Shaping a nanobody against ribonuclease HII

Ribonuclease HII is an enzyme that cuts the RNA strand of RNA-DNA hybrids. The site considered here is a stretch of beta strand, flanked by helices and a short loop, with a mix of charged and nonpolar side chains.

Target sequence: MPRSKTTSRTVSDRNYSVQDPPEEQVSAATRKLRMLRTLICDDSYECAARSSGARAIAGVDEVGRGSLFGPVVAAAVILPDRCRIEGLRDSKQLLPEERERYAEIVHQLAIAVAVEEVCAEVIDRVNIYQATRIAMTGAVGRLSPAPDHLLIDAMRLDLACAQTSIIYGDSLSISIAAASVVAKVHRDRLMCEMDRDYPAYGLASHKGYATPEHLSALLQHGPCVQHRRSFRPVVQSSLPWDEF

Starting nanobody: DVQLVESGGGLVQPGGSLRLSCAASGRTSSIYASGWFRQAPGKAREFVVAITLGGATYDAVSLEGRFTISRDNAKNTVYLQINSLRPEDTAVYYCASARSVSRDRLLSEDLYDYWGQGTLVTVSS

The predicted pose of the binder on its target:
Amino acid sequence: MPRSKTTSRTVSDRNYSVQDPPEEQVSAATRKLRMLRTLICDDSYECAARSSGARAIAGVDEVGRGSLFGPVVAAAVILPDRCRIEGLRDSKQLLPEERERYAEIVHQLAIAVAVEEVCAEVIDRVNIYQATRIAMTGAVGRLSPAPDHLLIDAMRLDLACAQTSIIYGDSLSISIAAASVVAKVHRDRLMCEMDRDYPAYGLASHKGYATPEHLSALLQHGPCVQHRRSFRPVVQSSLPWDEF
Amino acid sequence: DVQLVESGGGLVQPGGSLRLSCAASGRTSSIYASGWFRQAPGKAREFVVAITLGGATYDAVSLEGRFTISRDNAKNTVYLQINSLRPEDTAVYYCASARSVSRDRLLSEDLYDYWGQGTLVTVSS
Repeated sequence: MPRSKTTSRTVSDRNYSVQDPPEEQVSAATRKLRMLRTLICDDSYECAARSSGARAIAGVDEVGRGSLFGPVVAAAVILPDRCRIEGLRDSKQLLPEERERYAEIVHQLAIAVAVEEVCAEVIDRVNIYQATRIAMTGAVGRLSPAPDHLLIDAMRLDLACAQTSIIYGDSLSISIAAASVVAKVHRDRLMCEMDRDYPAYGLASHKGYATPEHLSALLQHGPCVQHRRSFRPVVQSSLPWDEF
Repeated sequence: DVQLVESGGGLVQPGGSLRLSCAASGRTSSIYASGWFRQAPGKAREFVVAITLGGATYDAVSLEGRFTISRDNAKNTVYLQINSLRPEDTAVYYCASARSVSRDRLLSEDLYDYWGQGTLVTVSS
């Protein structure tokens, strides 16, 4: 029996009445979500970089790689040393109101914040992977002071700056988590703005992702200039229906 | 992209006060900092005040706290309150906004990506 309290944050305690069903009884997606909830988001990677001599450590993350619409967005954030933001974690694990509040806190505490967008036309020209690297590199390049160490969610950039690529980095590094919420709040607001300019597609609700609503709008209205024409659902919507 | 339109300029008496407005339109999600700069006749444009998305404000020390920036997020508008006006405050005042925040560059023009056309403030003798 443990007590810690902690309660609430580990599975060892068990109180069997609060245990999740056995893993063999739940989907792979549910098992991954359970694993992600056990990760600790703190400043350990930042401290390690500082111990190696880094003085300006930036967290980098992106959002919108899977969207059919608009730009991919990257954010880069430099936090103060030993920064603590209670409860901050991967933006996908946060409620929308929580993301807004954490983004506001990041903007209050950060030494520097930069956001870069790479539009659909460029995504179509170079592909989503390269466009994401362009967005991240651009966001980093806008920071001052210039970072001497990057903490990046599962990617490396073609920069001389020291880099640590972290799988699930937005669940492990407070700096990457900060970049994650900044990027997410930015892109969500941008999609709401674009919904006013392109009202046919329902962007305010689905943020450009391939939901049934978005796919139906593509069939009815065709793609617009902001659609990523190299993405398969968008390609299919551009073909005359009667030719199938 | 972002369009900025200043208003509220005009002729004022020394010792008076004036409030300038800067309305932003277009891609306002791109605004992470807003600032006011001014350019007096024959002089370089200089920093006046700035506000970040997080609400922190900065002012030029030489202006002795007479200039205050504020923001109304519902209207996408920033304001410049100018108090105790002096003849040397006569200038074209420019609103600017930036896609990034770097605390060490908030006073520098090169941080700011979007600029208004300016509004003239004249302080009479």

All structures and binding changes here come from a computational model, and none is measured. Residues are numbered sequentially along each chain, without an antibody numbering scheme. Every swap is in the nanobody, whose binding loops are CDR1, CDR2 and CDR3, and each round is compared with the parent sequence, the best design so far.

Problem: What does L53->Y + S102->R, in CDR2 and CDR3, do to the starting design?

Solution: Predicted affinity is lower. Y53 reaches target A103 and E104 as well as H107, which leucine already touched. However, R102 loses serine's hydrogen bond to the backbone of target S144, and the salt bridge from binder R99 to target E116 disappears. These polar losses may outweigh the wider contact.

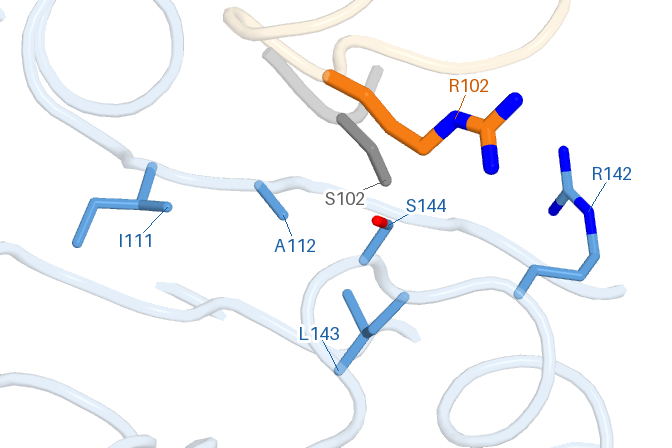
S102->R near target R142 and S144, with the old side chain gray, the new one orange and target residues blue. Dashes in these pictures mark polar contacts in a single prediction; the discussion ignores those that don't recur across predictions.

Problem: How does R27->H + G54->L, in CDR1 and CDR2, fare?

Solution: It ranks far lower, and the model finds no reliable pose. In the parent, R27 forms a salt bridge with target E117, while G54 grazes target H107 and Q108. Histidine is shorter than arginine and mostly uncharged, and leucine adds bulk, so either swap could be responsible.

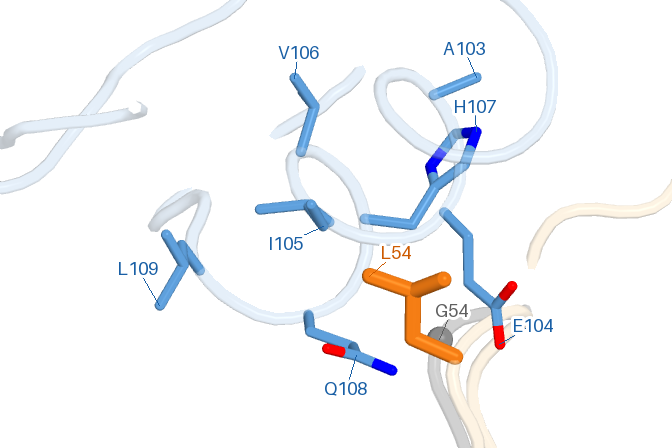
G54->L laid onto the parent's pose, beside target H107 and Q108.

Problem: What follows from R103->F + D104->N, both in CDR3?

Solution: The pair is predicted to weaken binding greatly. R103 hydrogen-bonds to the backbone of target Q108 and A110 and pairs its own backbone with I111. F103 loses all of this and only brushes A110 and I111. N104 keeps aspartate's hydrogen bond to target S144, making the arginine the likelier loss.

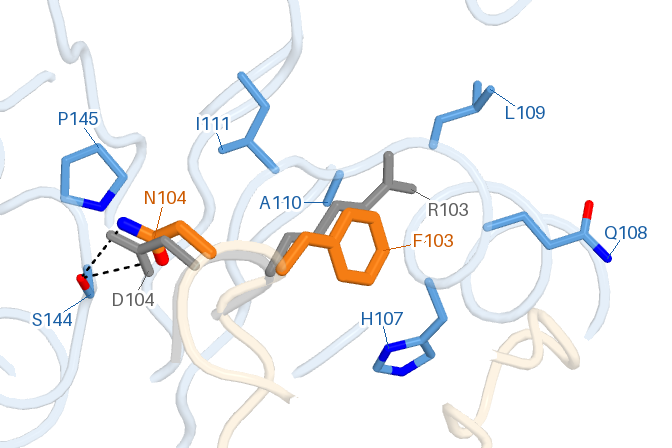
R103->F + D104->N with target Q108, A110, I111 and S144.

Problem: Where does L53->N + S102->A rank?

Solution: It ranks lower. N53 gives up leucine's packing on target H107 and finds no lasting partner. A102 still rests on target S144 but has no hydroxyl to bond with its backbone, and binder Y32 loses touch with target V113. Both swaps remove an interaction, so their costs cannot be separated.

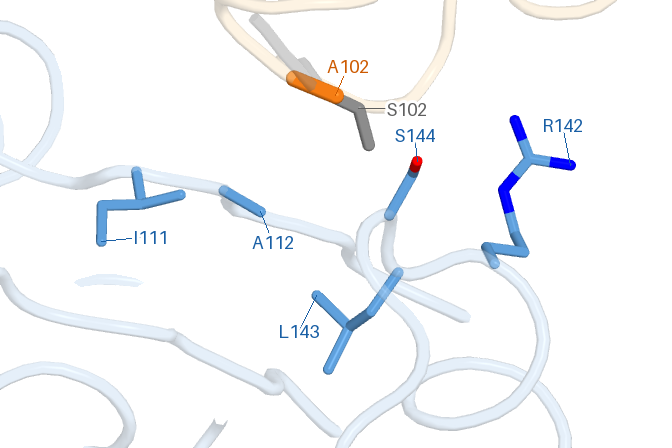
S102->A with target R142, L143 and S144.

Problem: What happens with S29->K + V101->L, in CDR1 and CDR3?

Solution: Predicted binding is sharply reduced. S29 hydrogen-bonds to target H186 and E193, whereas K29 merely lies against E193, forming no salt bridge despite the opposite charges. L101 keeps valine's backbone pairing with target V113 and adds packing there. Binder D113 also loses its salt bridge to target R142. The contacts point more toward the lysine, without isolating it.

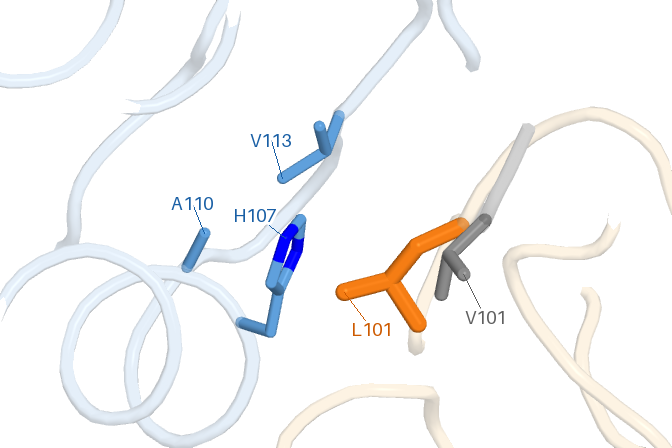
V101->L with target H107, A110 and V113.

Problem: How does S29->Y + L53->R compare with the parent?

Solution: It is predicted to bind better and becomes the parent sequence. Y29 trades serine's hydrogen bonds for packing across target H186, R189, L190 and E193, while binder R27 leaves L190. A broad ring plausibly suits this helix face, where even the charged residues offer hydrocarbon stems. R53 keeps the contact with target H107 but sits near the like-charged R189. Tyrosine looks the likelier contributor, though both swaps carry forward.

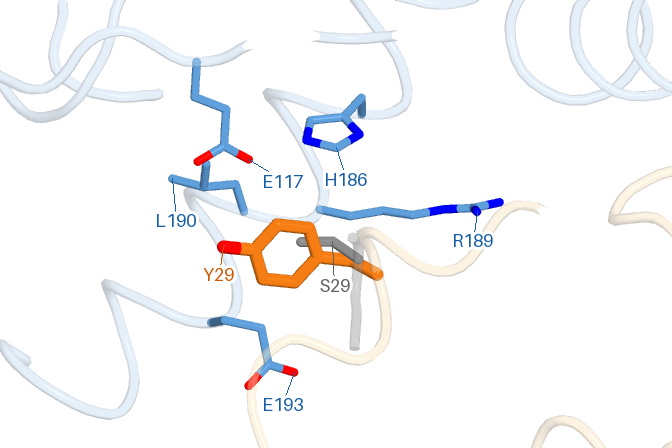
S29->Y with target H186, R189, L190 and E193.

Problem: What is the effect of Y29->F + D113->N, in CDR1 and CDR3?

Solution: Predicted affinity drops. F29 covers the same helix residues as tyrosine, but the neutral N113 loses aspartate's salt bridge to target R142 and makes no stable contact. The missing charge is the more visible explanation, although tyrosine's hydroxyl could matter too.

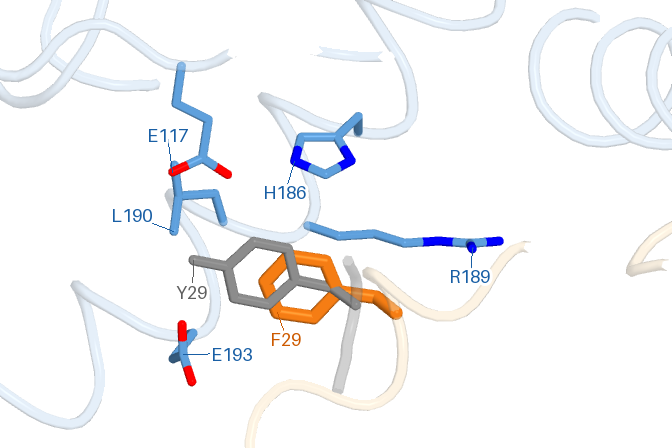
Y29->F with target H186, R189, L190 and E193.

Problem: What does Y29->S + R99->V, in CDR1 and CDR3, bring?

Solution: This variant ranks much lower. The restored serine hydrogen-bonds to target E193 but cannot cover the helix as the ring does. V99 still touches target R142 and escapes arginine's like-charge pairing with it, yet forfeits the salt bridge to E116. Any relief from repulsion seems too small to offset these losses.

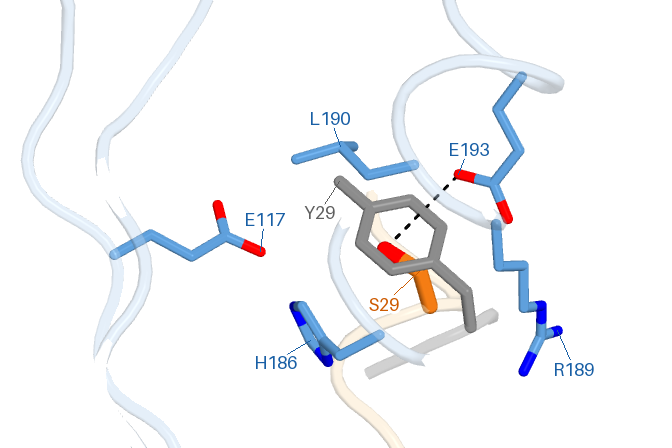
Y29->S with target H186, R189, L190 and E193.

Problem: What does R27->I do on its own?

Solution: It is predicted to bind far worse, with no trustworthy pose. Isoleucine cannot reproduce the parent's salt bridge from R27 to target E117. Together with the histidine in round two, this single swap suggests that the parent relies on a positive charge reaching that glutamate.

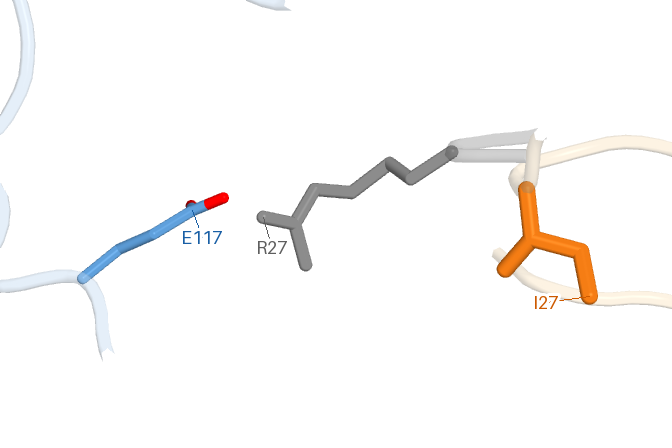
R27->I laid onto the parent's pose, beside target E117.

Problem: How does Y32->S + S102->Y, in CDR1 and CDR3, turn out?

Solution: Predicted affinity is much lower, and the binder's placement becomes uncertain. In the parent, Y32 packs on target H107, V113, V115 and H186 and hydrogen-bonds to H186, a span serine cannot cover. Meanwhile, a large ring replaces the small serine bonded to target S144. Either could unsettle the interface.

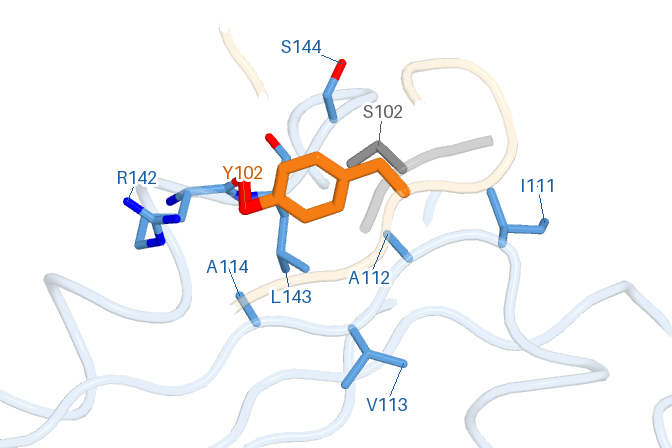
S102->Y with target A112, R142, L143 and S144.

Problem: What comes of S102->W alone?

Solution: The swap is predicted to weaken binding substantially. Tryptophan touches more of the target, namely A112, R142, L143 and S144, but loses the hydrogen bond to the S144 backbone. Binder D104 and R105 also lose their contacts with S144, suggesting that the ring displaces this part of CDR3. Every replacement for S102 has appeared in a lower-ranked design, even small alanine, so the hydroxyl probably matters along with size.

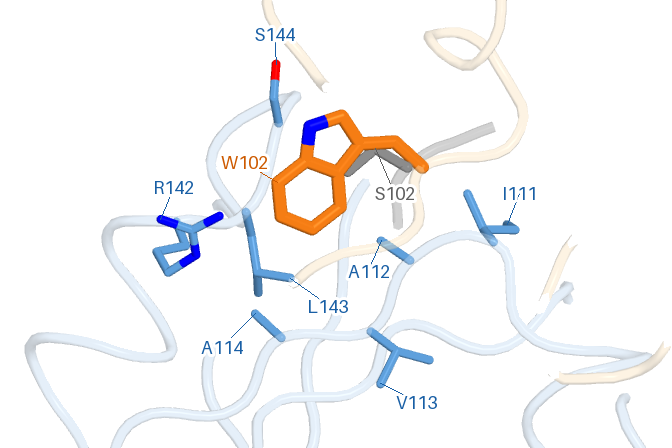
S102->W with target A112, R142, L143 and S144.

Problem: Where does Y29->L + R99->F leave the design?

Solution: It ranks far below the parent, and no dependable pose emerges. Leucine removes the ring lying on the target helix around H186, and phenylalanine removes the charge that pairs with target E116. As in round eight, both positions change together, so neither can take the blame alone.

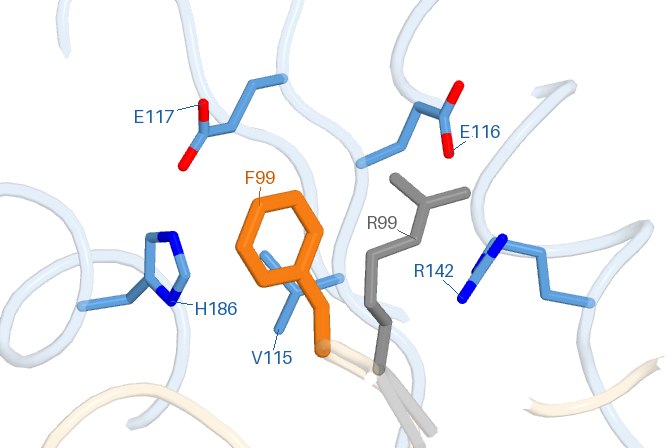
R99->F with target E116 and R142.

Problem: What does the single CDR3 swap S100->Y do?

Solution: Predicted binding is reduced. Y100 keeps serine's packing on target A114 and extends to R142, but binder R99 stops packing on R142. The ring seems to take over its neighbor's contact at some cost to the fit.

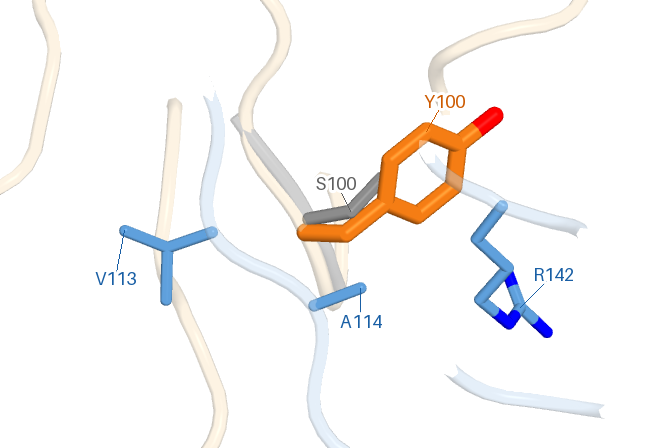
S100->Y with target V113, A114 and R142.

Problem: What does the single CDR1 swap S30->R do?

Solution: Predicted affinity is higher, and R30 joins the parent sequence. Serine hardly reaches target H186, whereas arginine forms a salt bridge with E117. Binder R27 gives up its own bridge to E117, so the glutamate changes partners. Position 30 may offer a better approach, though the contacts alone do not explain the gain.

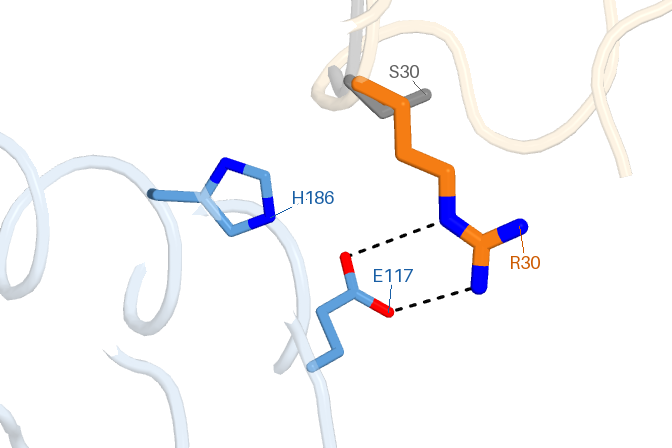
S30->R with target E117 and H186.

Problem: How does A56->N + V101->Y, in CDR2 and CDR3, fare?

Solution: Predicted binding is improved, and both swaps enter the parent sequence. Y101 retains the backbone pairing with target V113, packs on H107, A110, A112 and V113, and hydrogen-bonds to both the side chain and backbone of H107. N56 only skims target H107 and Q108, where alanine had no steady contact. The gain probably comes from tyrosine, whose ring and hydroxyl suit this partly nonpolar patch, but it is not tested alone.

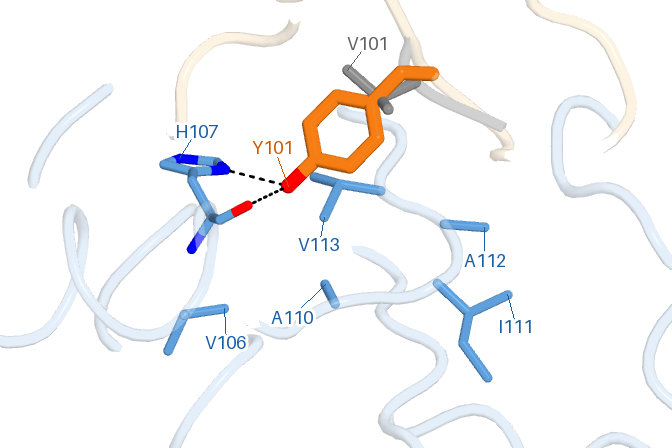
V101->Y with target H107, A110, A112 and V113.

Problem: What follows from Y32->D + G54->R, in CDR1 and CDR2?

Solution: The pair is predicted to bind far worse, and the model cannot place it with confidence. Aspartate puts a short, charged group where tyrosine packs on target H107, V115 and H186, and arginine may crowd target H107 and Q108. Y32 and G54 are only ever changed alongside another residue, so their individual importance remains an inference.

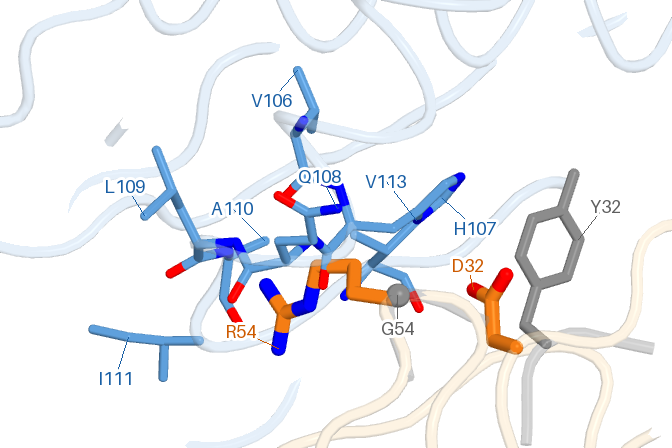
Y32->D + G54->R laid onto the parent's pose, with target H107, Q108 and V113.

The best design overall comes from round fifteen and carries S29->Y + S30->R + L53->R + A56->N + V101->Y. It is predicted to bind far better than the start, with a confidently modelled interface.

Final nanobody: DVQLVESGGGLVQPGGSLRLSCAASGRTYRIYASGWFRQAPGKAREFVVAITRGGNTYDAVSLEGRFTISRDNAKNTVYLQINSLRPEDTAVYYCASARSYSRDRLLSEDLYDYWGQGTLVTVSS

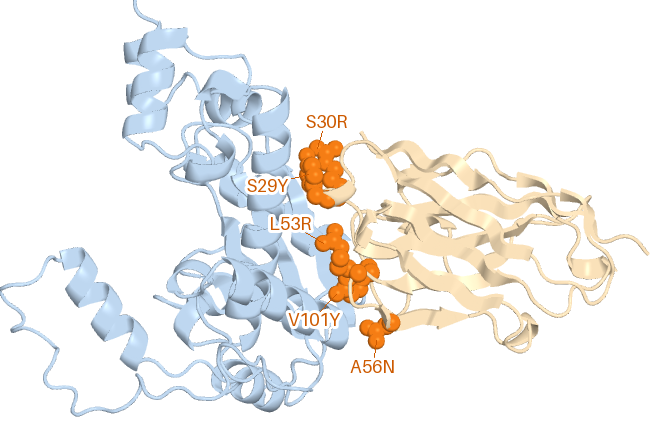
The whole final complex, with the target pale blue, the binder pale orange and side chains that differ from the start as orange spheres.

The predictions favor a binder whose CDR3 pairs with the target strand, through the backbones of binder residues 101 and 103 against target V113 and I111. Tyrosines surround this anchor: Y29 on the helix from H186 to E193, Y32 between H107, V115 and H186, and Y101 beside H107. Binder R103 adds hydrogen bonds to the target backbone around A110.

The favored designs also match the target's charges. Target E117 takes an arginine from CDR1, preferably at position 30, E116 takes binder R99, and target R142 takes binder D113. At the target's S144 loop, the model prefers small polar partners, binder S102 and D104.

The predictions argue against removing those salt bridges, shrinking the tyrosines, or adding bulk at binder positions 100 and 102 and, less certainly, 54. Extra contact appears to pay only when the surrounding hydrogen bonds and charge pairs survive or are well replaced.